The antibody Fv covered a surface of arabinose 5-phosphate isomerase KpsF formed mostly by loops, with contributions from helices and a strand, where aromatic and aliphatic side chains lay among charged ones.

Target sequence: MIKSIMNSGVVTIKLEDTIKKALDIMNKKKINGTPVVNDERKLVGMLVKADIYRFLMEEGHYDTCPVDWVMTKKVITAKEDESIMEVAKRIRENDIIAIPIENKENKVIGIVSVEDLISYFIEKYQD

Starting Fv: VH: QVQLVQSGAEVKKPGASVKVSCKASGYTFTDNDMHWVRQAPGQGLEWMGYIFPETGYAKYNEKFKGKATMTSDTSASTAYMELSSLRSDDTAVYYCARDARPKPTLDYWGQGTTVTVSS VL: DIVMTQSPSTLSASVGDRVTITCKASQSVLIHVAWYQQKPGKAPKLLISDAKKLQSGVPSRFSGSGSGTEFTLTISSLQPDDFATYFCQQILKVTLTFGQGTKLEIK

Folding the sequences together gives this model.
């Protein structure tokens, strides 16, 4: 199950946070994307570094702008009990770099990145 | 052509509720936030909040939490705003307006729905 | 919440006049201000975004300027169709706020 390899200690952000705060978090945690949640930890968006940098390349766009302007609102997710292979295929098929993991109440309980999947498959076949 | 068509005027007594509709056409309804803005008689514009129709997530101005409830029906391309426990100072014109993403500039507006609360 | 304060509240002018409406934000909103025109009985119409970008179909006599805390809407040569109420709006903070409006009347 994907739950066994997910990062359950993911720091989340709010849509009214600044892009600068989001970048600082991603750099400190060495991650390329993070979920955007409400006060109940329900998913409202997904923010990735590539989208931030693309946004900042336009005139009048600054790292003091809110996450809400840059986040993806139609987020591709997985449930905690889905298979690792199904989640890996979903990441591949949708050209995304990370996928939030939700429980039965649609609360974000973790995240899985391409790097996490690569590490899992390396460990599985290291002999 | 983007078009937002709102339900007709309502006259209500204090304590009642009202549900205003906003039917969208000319774009993919689930791609954009739908905002609600009120204008009391002879007064300015006041932002009430938005809903993202794809997920149903609503963000409210703190002033209207508990007073307003925003919902949508994606199969009907229609947003709704319900006001509860109406008071005479809820008398206003209520507009729906589309968010122009990525920034919340309101590029298309409904014609407005007049809600009158009187005894 | 960011307070947007417009001046004047009412402006009397004649056709052909150059008019300027000012909007002041309670804290910096960078360039993130929009301007709307509203005629009686009608919904607001977006005129300008990002302080100075004219929307498609808006006459070139309208212009916007400013950044930080102070913004202006200018009509270079007033036409009869321009008598309306004008609102500024900040969009930088998630709780959107409008100025109180400036009513532009025939002198």
């Amino acid at each position: 199950m994907i739950k066994s390899i997910m990062n359950s200690g993911v720091v989340t952000i709010k849509l009214e946070d600044t892009i600068k705060k989001a970048l600082d978090i991603m750099n400190k945690k060495k991650i390329n994307g993070t979920p955007v949640v409400n006060d109940e930890r329900k998913l409202v968006g997904m923010l990735v570094k590539a989208d931030i940098y693309r946004f900042l390349m336009e005139e009048g766009h600054y790292d003091t702008c809110p996450v809400d302007w840059v986040m993806t609102k139609k987020v591709i997710t997985a449930k905690e009990d889905e298979s690792i292979m199904e989640v890996a295929k979903r990441i591949r098929e949708n050209d995304i770099i990370a996928i939030p993991i939700e429980n039965k109440e649609n609360k974000v309980i973790g995240i899985v990145s391409v790097e996490d999947l690569i590490s899992y498959f390396i460990e599985k076949y290291q002999d | 052509q983007v078009q937002l068509v709102q339900s007709g005027a309502e006259v209500k007594k204090p304590g009642a509720s009202v549900k205003v509709s906003c039917k969208a056409s000319g774009y993919t309804f689930t791609d954009n936030d739908m905002h609600w803005v009120r204008q009391a008689p002879g007064q300015g514009l006041e932002w009430m909040g938005y809903i993202f129709p794809e997920t149903g997530y609503a963000k409210y101005n703190e002033k209207f939490k508990g007073k307003a409830t925003m919902t949508s029906d994606t199969s009907a391309s229609t947003a709704y705003m319900e006001l509860s426990s109406l008071r005479s100072d809820d008398t206003a014109v209520y507009y729906c307006a589309r968010d122009a993403r990525p920034k919340p500039t309101l590029d298309y507006w409904g014609q407005g729905t007049t809600v009158t609360v009187s005894s | 919440d960011i307070v947007m304060t417009q001046s004047p509240s009412t402006l009397s002018a004649s056709v052909g006049d150059r008019v300027t409406i000012t909007c002041k934000a309670s804290q910096s909103v960078l360039i993130h201000v929009a301007w709307y025109q509203q005629k009686p009985g009608k919904a607001p119409k977006l005129l300008i975004s990002d302080a100075k970008k004219l929307q498609s179909g808006v006459p070139s006599r309208f212009s916007g300027s400013g950044s930080g805390t102070e913004f202006t809407l200018t009509i270079s040569s007033l036409q009869p169709d321009d008598f309306a109420t004008y609102f500024c709006q900040q969009i930088l903070k998630v709780t959107l706020t409008f100025g109180q409006g400036t009513k532009l009347e025939i002198k």

All structures and outcomes below came from prediction, not measurement. Numbering is sequential along each chain, and residues not labelled heavy-chain or light-chain belong to the target. Each round mutated the best design so far, termed the parent sequence.

## Round 1

Heavy-chain P104→V replaced a CDR-H3 proline that rested against W69. The variant was predicted to be strongly affinity-lowering and was discarded. No reliable complex emerged, suggesting that the rigid proline ring helped shape the loop around the tryptophan.

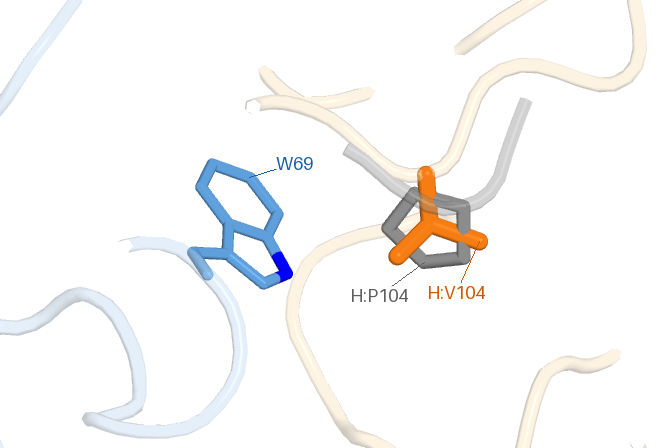
Heavy-chain P104→V beside W69, with the old side chain gray, the new one orange and the target blue. Dashes in these pictures mark polar contacts in a single prediction; some don't hold up in repeat predictions, and the text doesn't count them.

## Round 2

Heavy-chain K103→I/light-chain H32→Y altered two neighbours of W69, in CDR-H3 and CDR-L1. With both included, the binder was expected to track the parent sequence closely, and neither was kept. Both new residues met W69, and the tyrosine also reached Y62 and C65 and hydrogen-bonded to the G60 backbone. Light-chain I91 lost its packing against W69, possibly offsetting these gains.

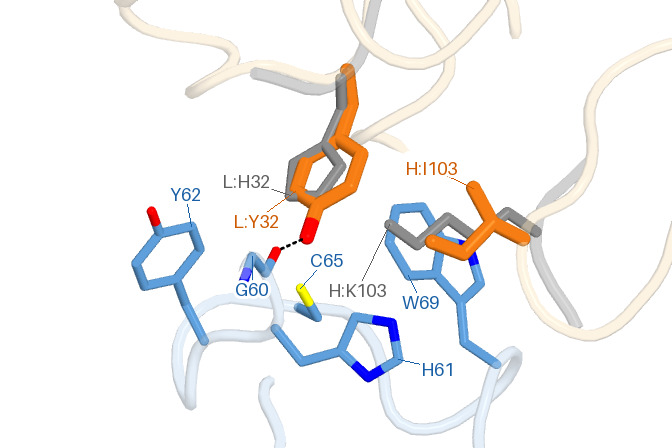
Heavy-chain K103→I/light-chain H32→Y with G60, Y62, C65 and W69.

## Round 3

Heavy-chain F52→L/K103→R changed a CDR-H2 ring lying against K73 and K74, together with the lysine beside W69. Introduced into the binder, the pair severely compromised predicted affinity and was dropped. The Fv could not be placed reliably, and this round alone could not separate the two effects.

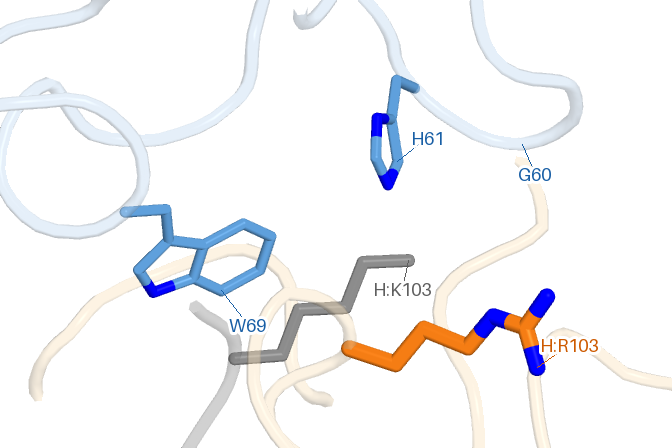
Heavy-chain K103→R with G60, H61 and W69.

## Round 4

Heavy-chain K103→R was next made alone at its W69 contact. The modelled complex bound far less tightly than that of the parent sequence, which was retained. Arginine thus sufficed to leave the binding mode undefined, perhaps because its broad guanidinium group fitted poorly where lysine and isoleucine had been accommodated.

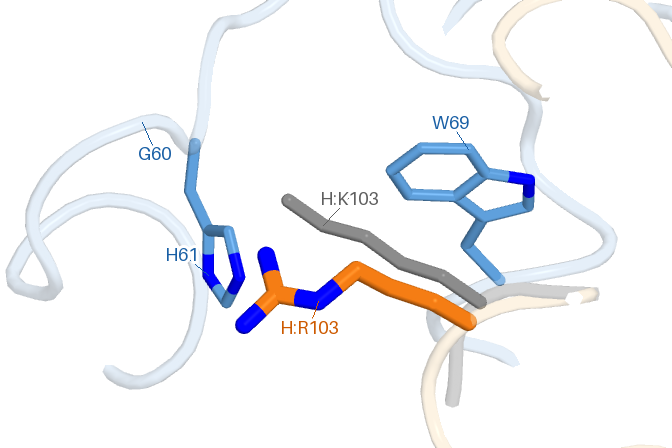
The single mutation heavy-chain K103→R near G60, H61 and W69.

## Round 5

Heavy-chain R101→Q/light-chain L92→A replaced a CDR-H3 arginine, hydrogen-bonded to the D68 backbone near the like-charged K73, and a CDR-L3 leucine that grazed T64, C65, P66 and W69. The predicted interaction suffered greatly, and the pair was rejected. No dependable structure resulted; losing the hydrogen bond or the leucine's bulk may have outweighed any relief of repulsion.

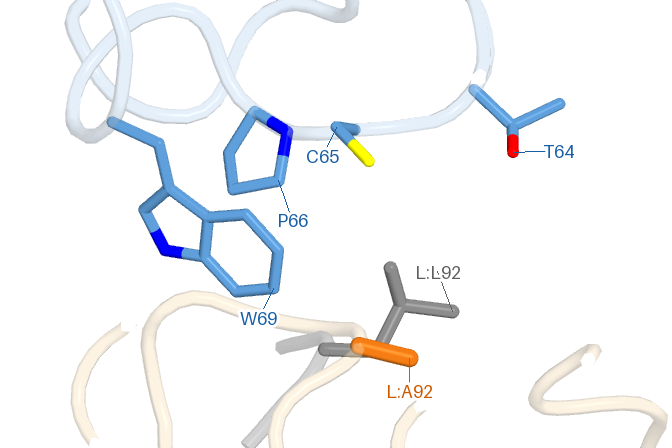
Light-chain L92→A with T64, C65, P66 and W69.

## Round 6

Light-chain V94→M lengthened a CDR-L3 side chain that sat against L15 and E16. The variant was computed to be affinity-enhancing and became the parent sequence. The methionine only brushed D68, while heavy-chain K103 gained a hydrogen bond to the G60 backbone and heavy-chain K59 lost its salt bridge with E16. These contacts did not readily explain the gain.

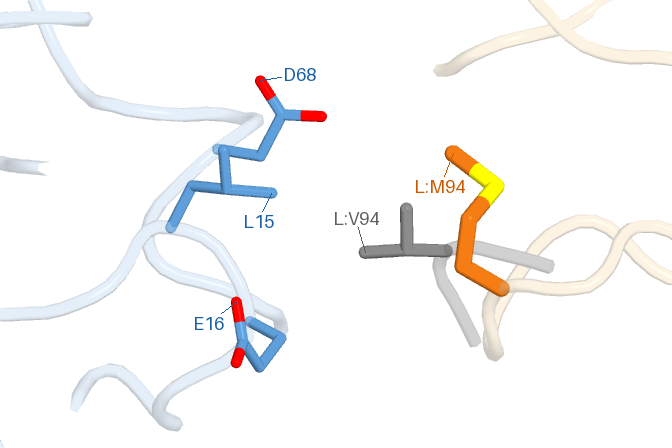
Light-chain V94→M with L15, E16 and D68.

## Round 7

Heavy-chain P102→H exchanged the CDR-H3 proline nestled against F55 and W69. Carrying this histidine, the binder was expected to fall far short of the parent sequence and was set aside. No trustworthy arrangement was found, plausibly because the site required a compact residue that constrained the backbone.

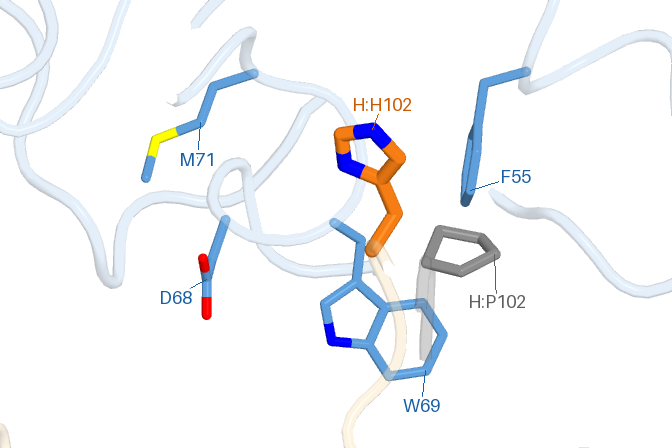
Heavy-chain P102→H with F55, D68, W69 and M71.

## Round 8

Heavy-chain T55→V altered a CDR-H2 threonine in marginal contact with K73. Once introduced, it sharply reduced predicted affinity and was not kept. The complex could not be modelled with confidence. Because valine resembles threonine in size, the missing hydroxyl may have supported the loop's conformation.

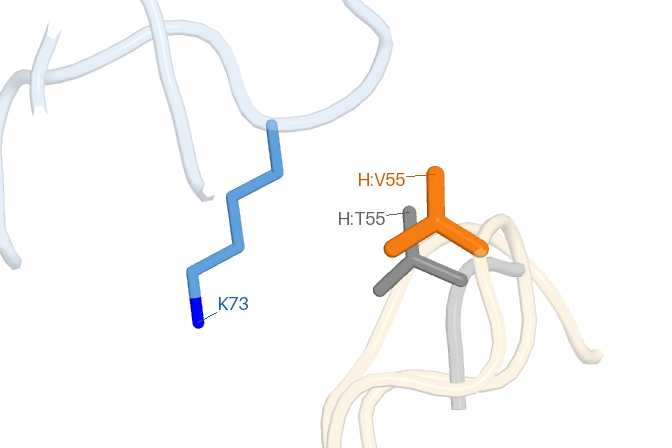
Heavy-chain T55→V beside K73.

## Round 9

Heavy-chain E54→G/light-chain H32→F replaced a CDR-H2 glutamate lying against K74 and the histidine adjoining W69. The complex was predicted to bind more tightly, and both mutations entered the parent sequence. The glycine scarcely reached K74, whereas the phenylalanine engaged C65 and W69. Heavy-chain K59 regained its salt bridge with E16, and heavy-chain K103 switched its hydrogen bond from G60 to H61. A nonpolar ring probably suited this patch, although neither mutation was tested alone.

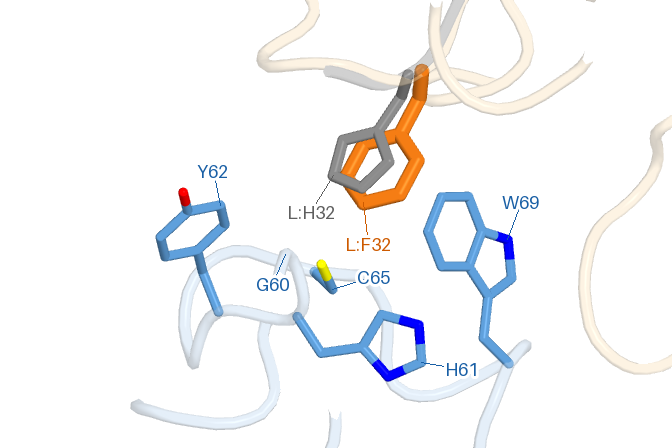
Light-chain H32→F with Y62, C65 and W69.

## Round 10

Heavy-chain T30→W/Y50→K/K103→L was combined with light-chain F32→Q. The CDR-H1 threonine had hydrogen-bonded to K74, and the CDR-H2 tyrosine had skimmed D68 and K73. The lysine had contacted H61 and W69, and the phenylalanine C65 and W69. The modelled interaction suffered heavily, and the set was discarded.

The Fv shifted on the target. The tryptophan lay against K74, the new lysine formed a salt bridge with D68 but approached K73, and the leucine met F55, H61 and W69. The glutamine reached Y62 and the G60 backbone. Heavy-chain D31 lost its salt bridge with K74, and W69 lost packing from heavy-chain P102 and light-chain positions 32 and 91, which together probably outweighed the new contacts.

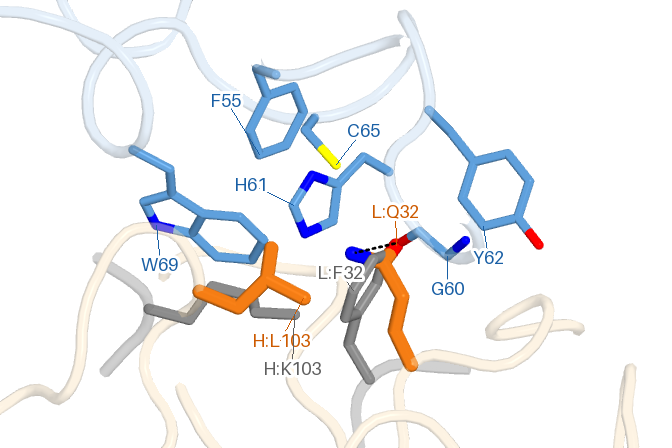
Heavy-chain K103→L/light-chain F32→Q with F55, G60, H61, Y62, C65 and W69.

## Round 11

Heavy-chain D107→V/light-chain L30→I changed a CDR-H3 aspartate without persistent target contact and a CDR-L1 leucine at the fringe of Y62 and T64. With this pair, the binder was expected to outbind the parent sequence, which it replaced. The valine still made no lasting contact, while light-chain I30 and I31 both settled against Y62. Light-chain I31 lost packing with G60, as did light-chain L92 with W69. Better coverage of Y62 may have helped, though an indirect effect of removing the charge remained possible.

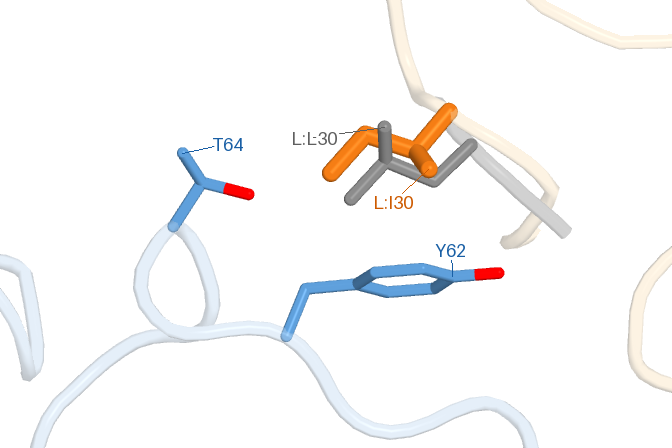
Light-chain L30→I with Y62 and T64.

## Round 12

Heavy-chain Y57→V/K103→I replaced the CDR-H2 tyrosine covering V44 and the lysine flanking W69. Introduced together, the mutations left predicted affinity roughly conserved and were not adopted. The valine hardly reached V44, but the isoleucine maintained contact with W69, suggesting that a hydrocarbon surface could serve there without a charge. Heavy-chain P102 moved from W69 to F55, light-chain I91 withdrew from W69, and heavy-chain R101 hydrogen-bonded to the M71 backbone while nearing K73.

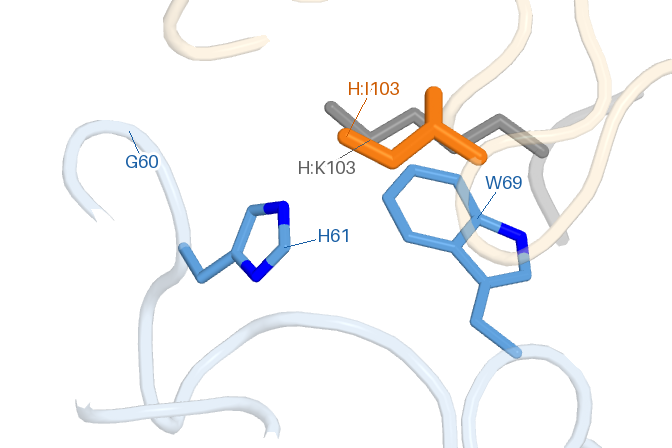
Heavy-chain K103→I with G60, H61 and W69.

## Round 13

Heavy-chain N32→Y/Y57→F was combined with light-chain I91→F/L96→Y. The original tyrosine had touched V44 and the CDR-L3 isoleucine W69, while the CDR-H1 asparagine and CDR-L3 leucine lacked stable contacts. The computed complex bound more tightly than that of the parent sequence, and the mutations were carried forward.

Heavy-chain F57 spanned L15 and V44, light-chain F91 lay against W69, and light-chain Y96 grazed D68 and W69; heavy-chain Y32 made no consistent contact. In addition, heavy-chain Y50 hydrogen-bonded to D68 and light-chain M94 reached L15. Fuller hydrophobic packing was a plausible cause, but no single mutation could be credited.

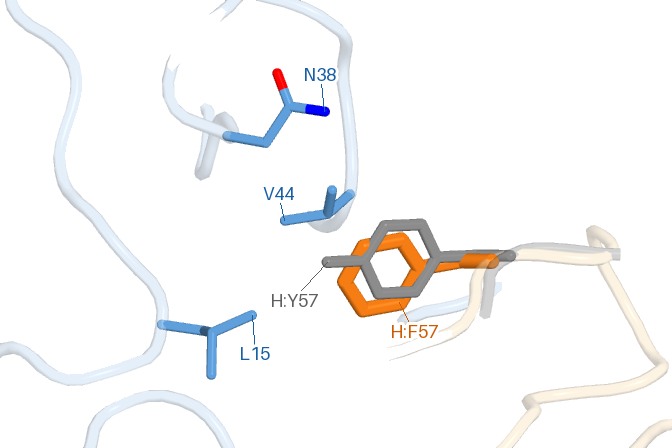
Heavy-chain Y57→F with L15, N38 and V44.

## Round 14

Heavy-chain F52→Y/T55→I modified the ring against K73 and K74 and the threonine bordering K73. The predicted interaction suffered, and the parent sequence stood. The tyrosine retained only K73, the isoleucine met V44, and light-chain M94 lost its packing against L15. Reduced contact with K74, or loss of the threonine hydroxyl as in round 8, may have been responsible.

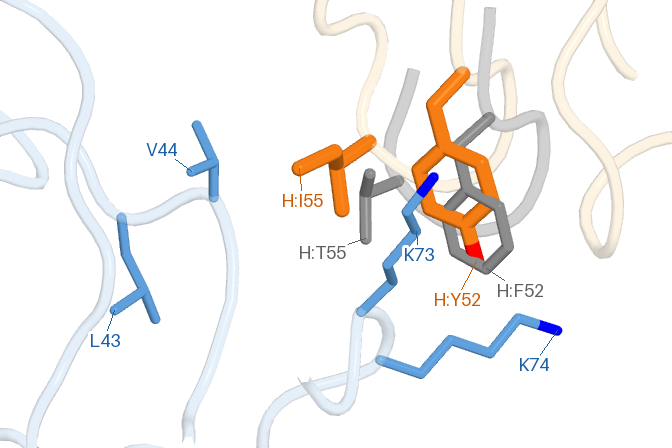
Heavy-chain F52→Y/T55→I with L43, V44, K73 and K74.

## The resulting interface

The best design came from round 13 and was predicted to bind far better than the starting Fv. It carried heavy-chain N32→Y/E54→G/Y57→F/D107→V and light-chain L30→I/H32→F/I91→F/V94→M/L96→Y.

Final Fv: VH: QVQLVQSGAEVKKPGASVKVSCKASGYTFTDYDMHWVRQAPGQGLEWMGYIFPGTGFAKYNEKFKGKATMTSDTSASTAYMELSSLRSDDTAVYYCARDARPKPTLVYWGQGTTVTVSS VL: DIVMTQSPSTLSASVGDRVTITCKASQSVIIFVAWYQQKPGKAPKLLISDAKKLQSGVPSRFSGSGSGTEFTLTISSLQPDDFATYFCQQFLKMTYTFGQGTKLEIK

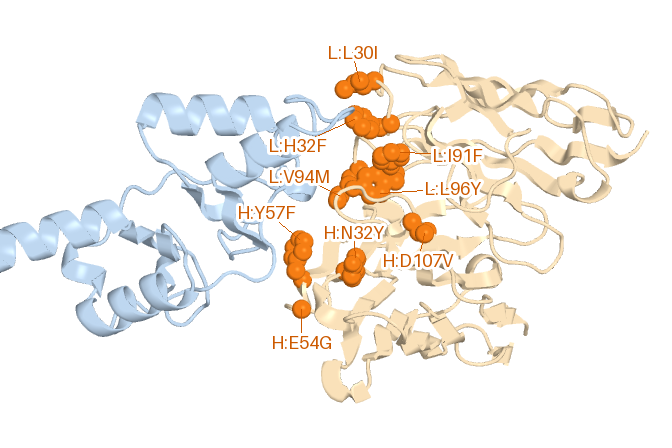
The final complex, with the target pale blue, the binder pale orange and the mutated side chains as orange spheres.

The predictions favored enclosing W69 with heavy-chain P102, K103 and P104 and the aromatic rings of light-chain F32 and F91. They also favored nonpolar coverage of Y62 by light-chain I30, I31 and F32, of L15 by light-chain M94, and of L15 and V44 by heavy-chain F57, although most of these residues arrived or gained their contacts through combined mutations. Charged target residues had polar heavy-chain partners: T30 and D31 for K74, D33 for K73, Y50 for D68 and K59 for E16, with heavy-chain F52 lying across both target lysines. The clearest changes to avoid, each predicted to be highly damaging alone, were heavy-chain P102→H, P104→V, K103→R and T55→V. Overall, the models preferred added hydrophobic packing around an interface that kept its CDR-H3 prolines, CDR-H2 threonine and complementary charges.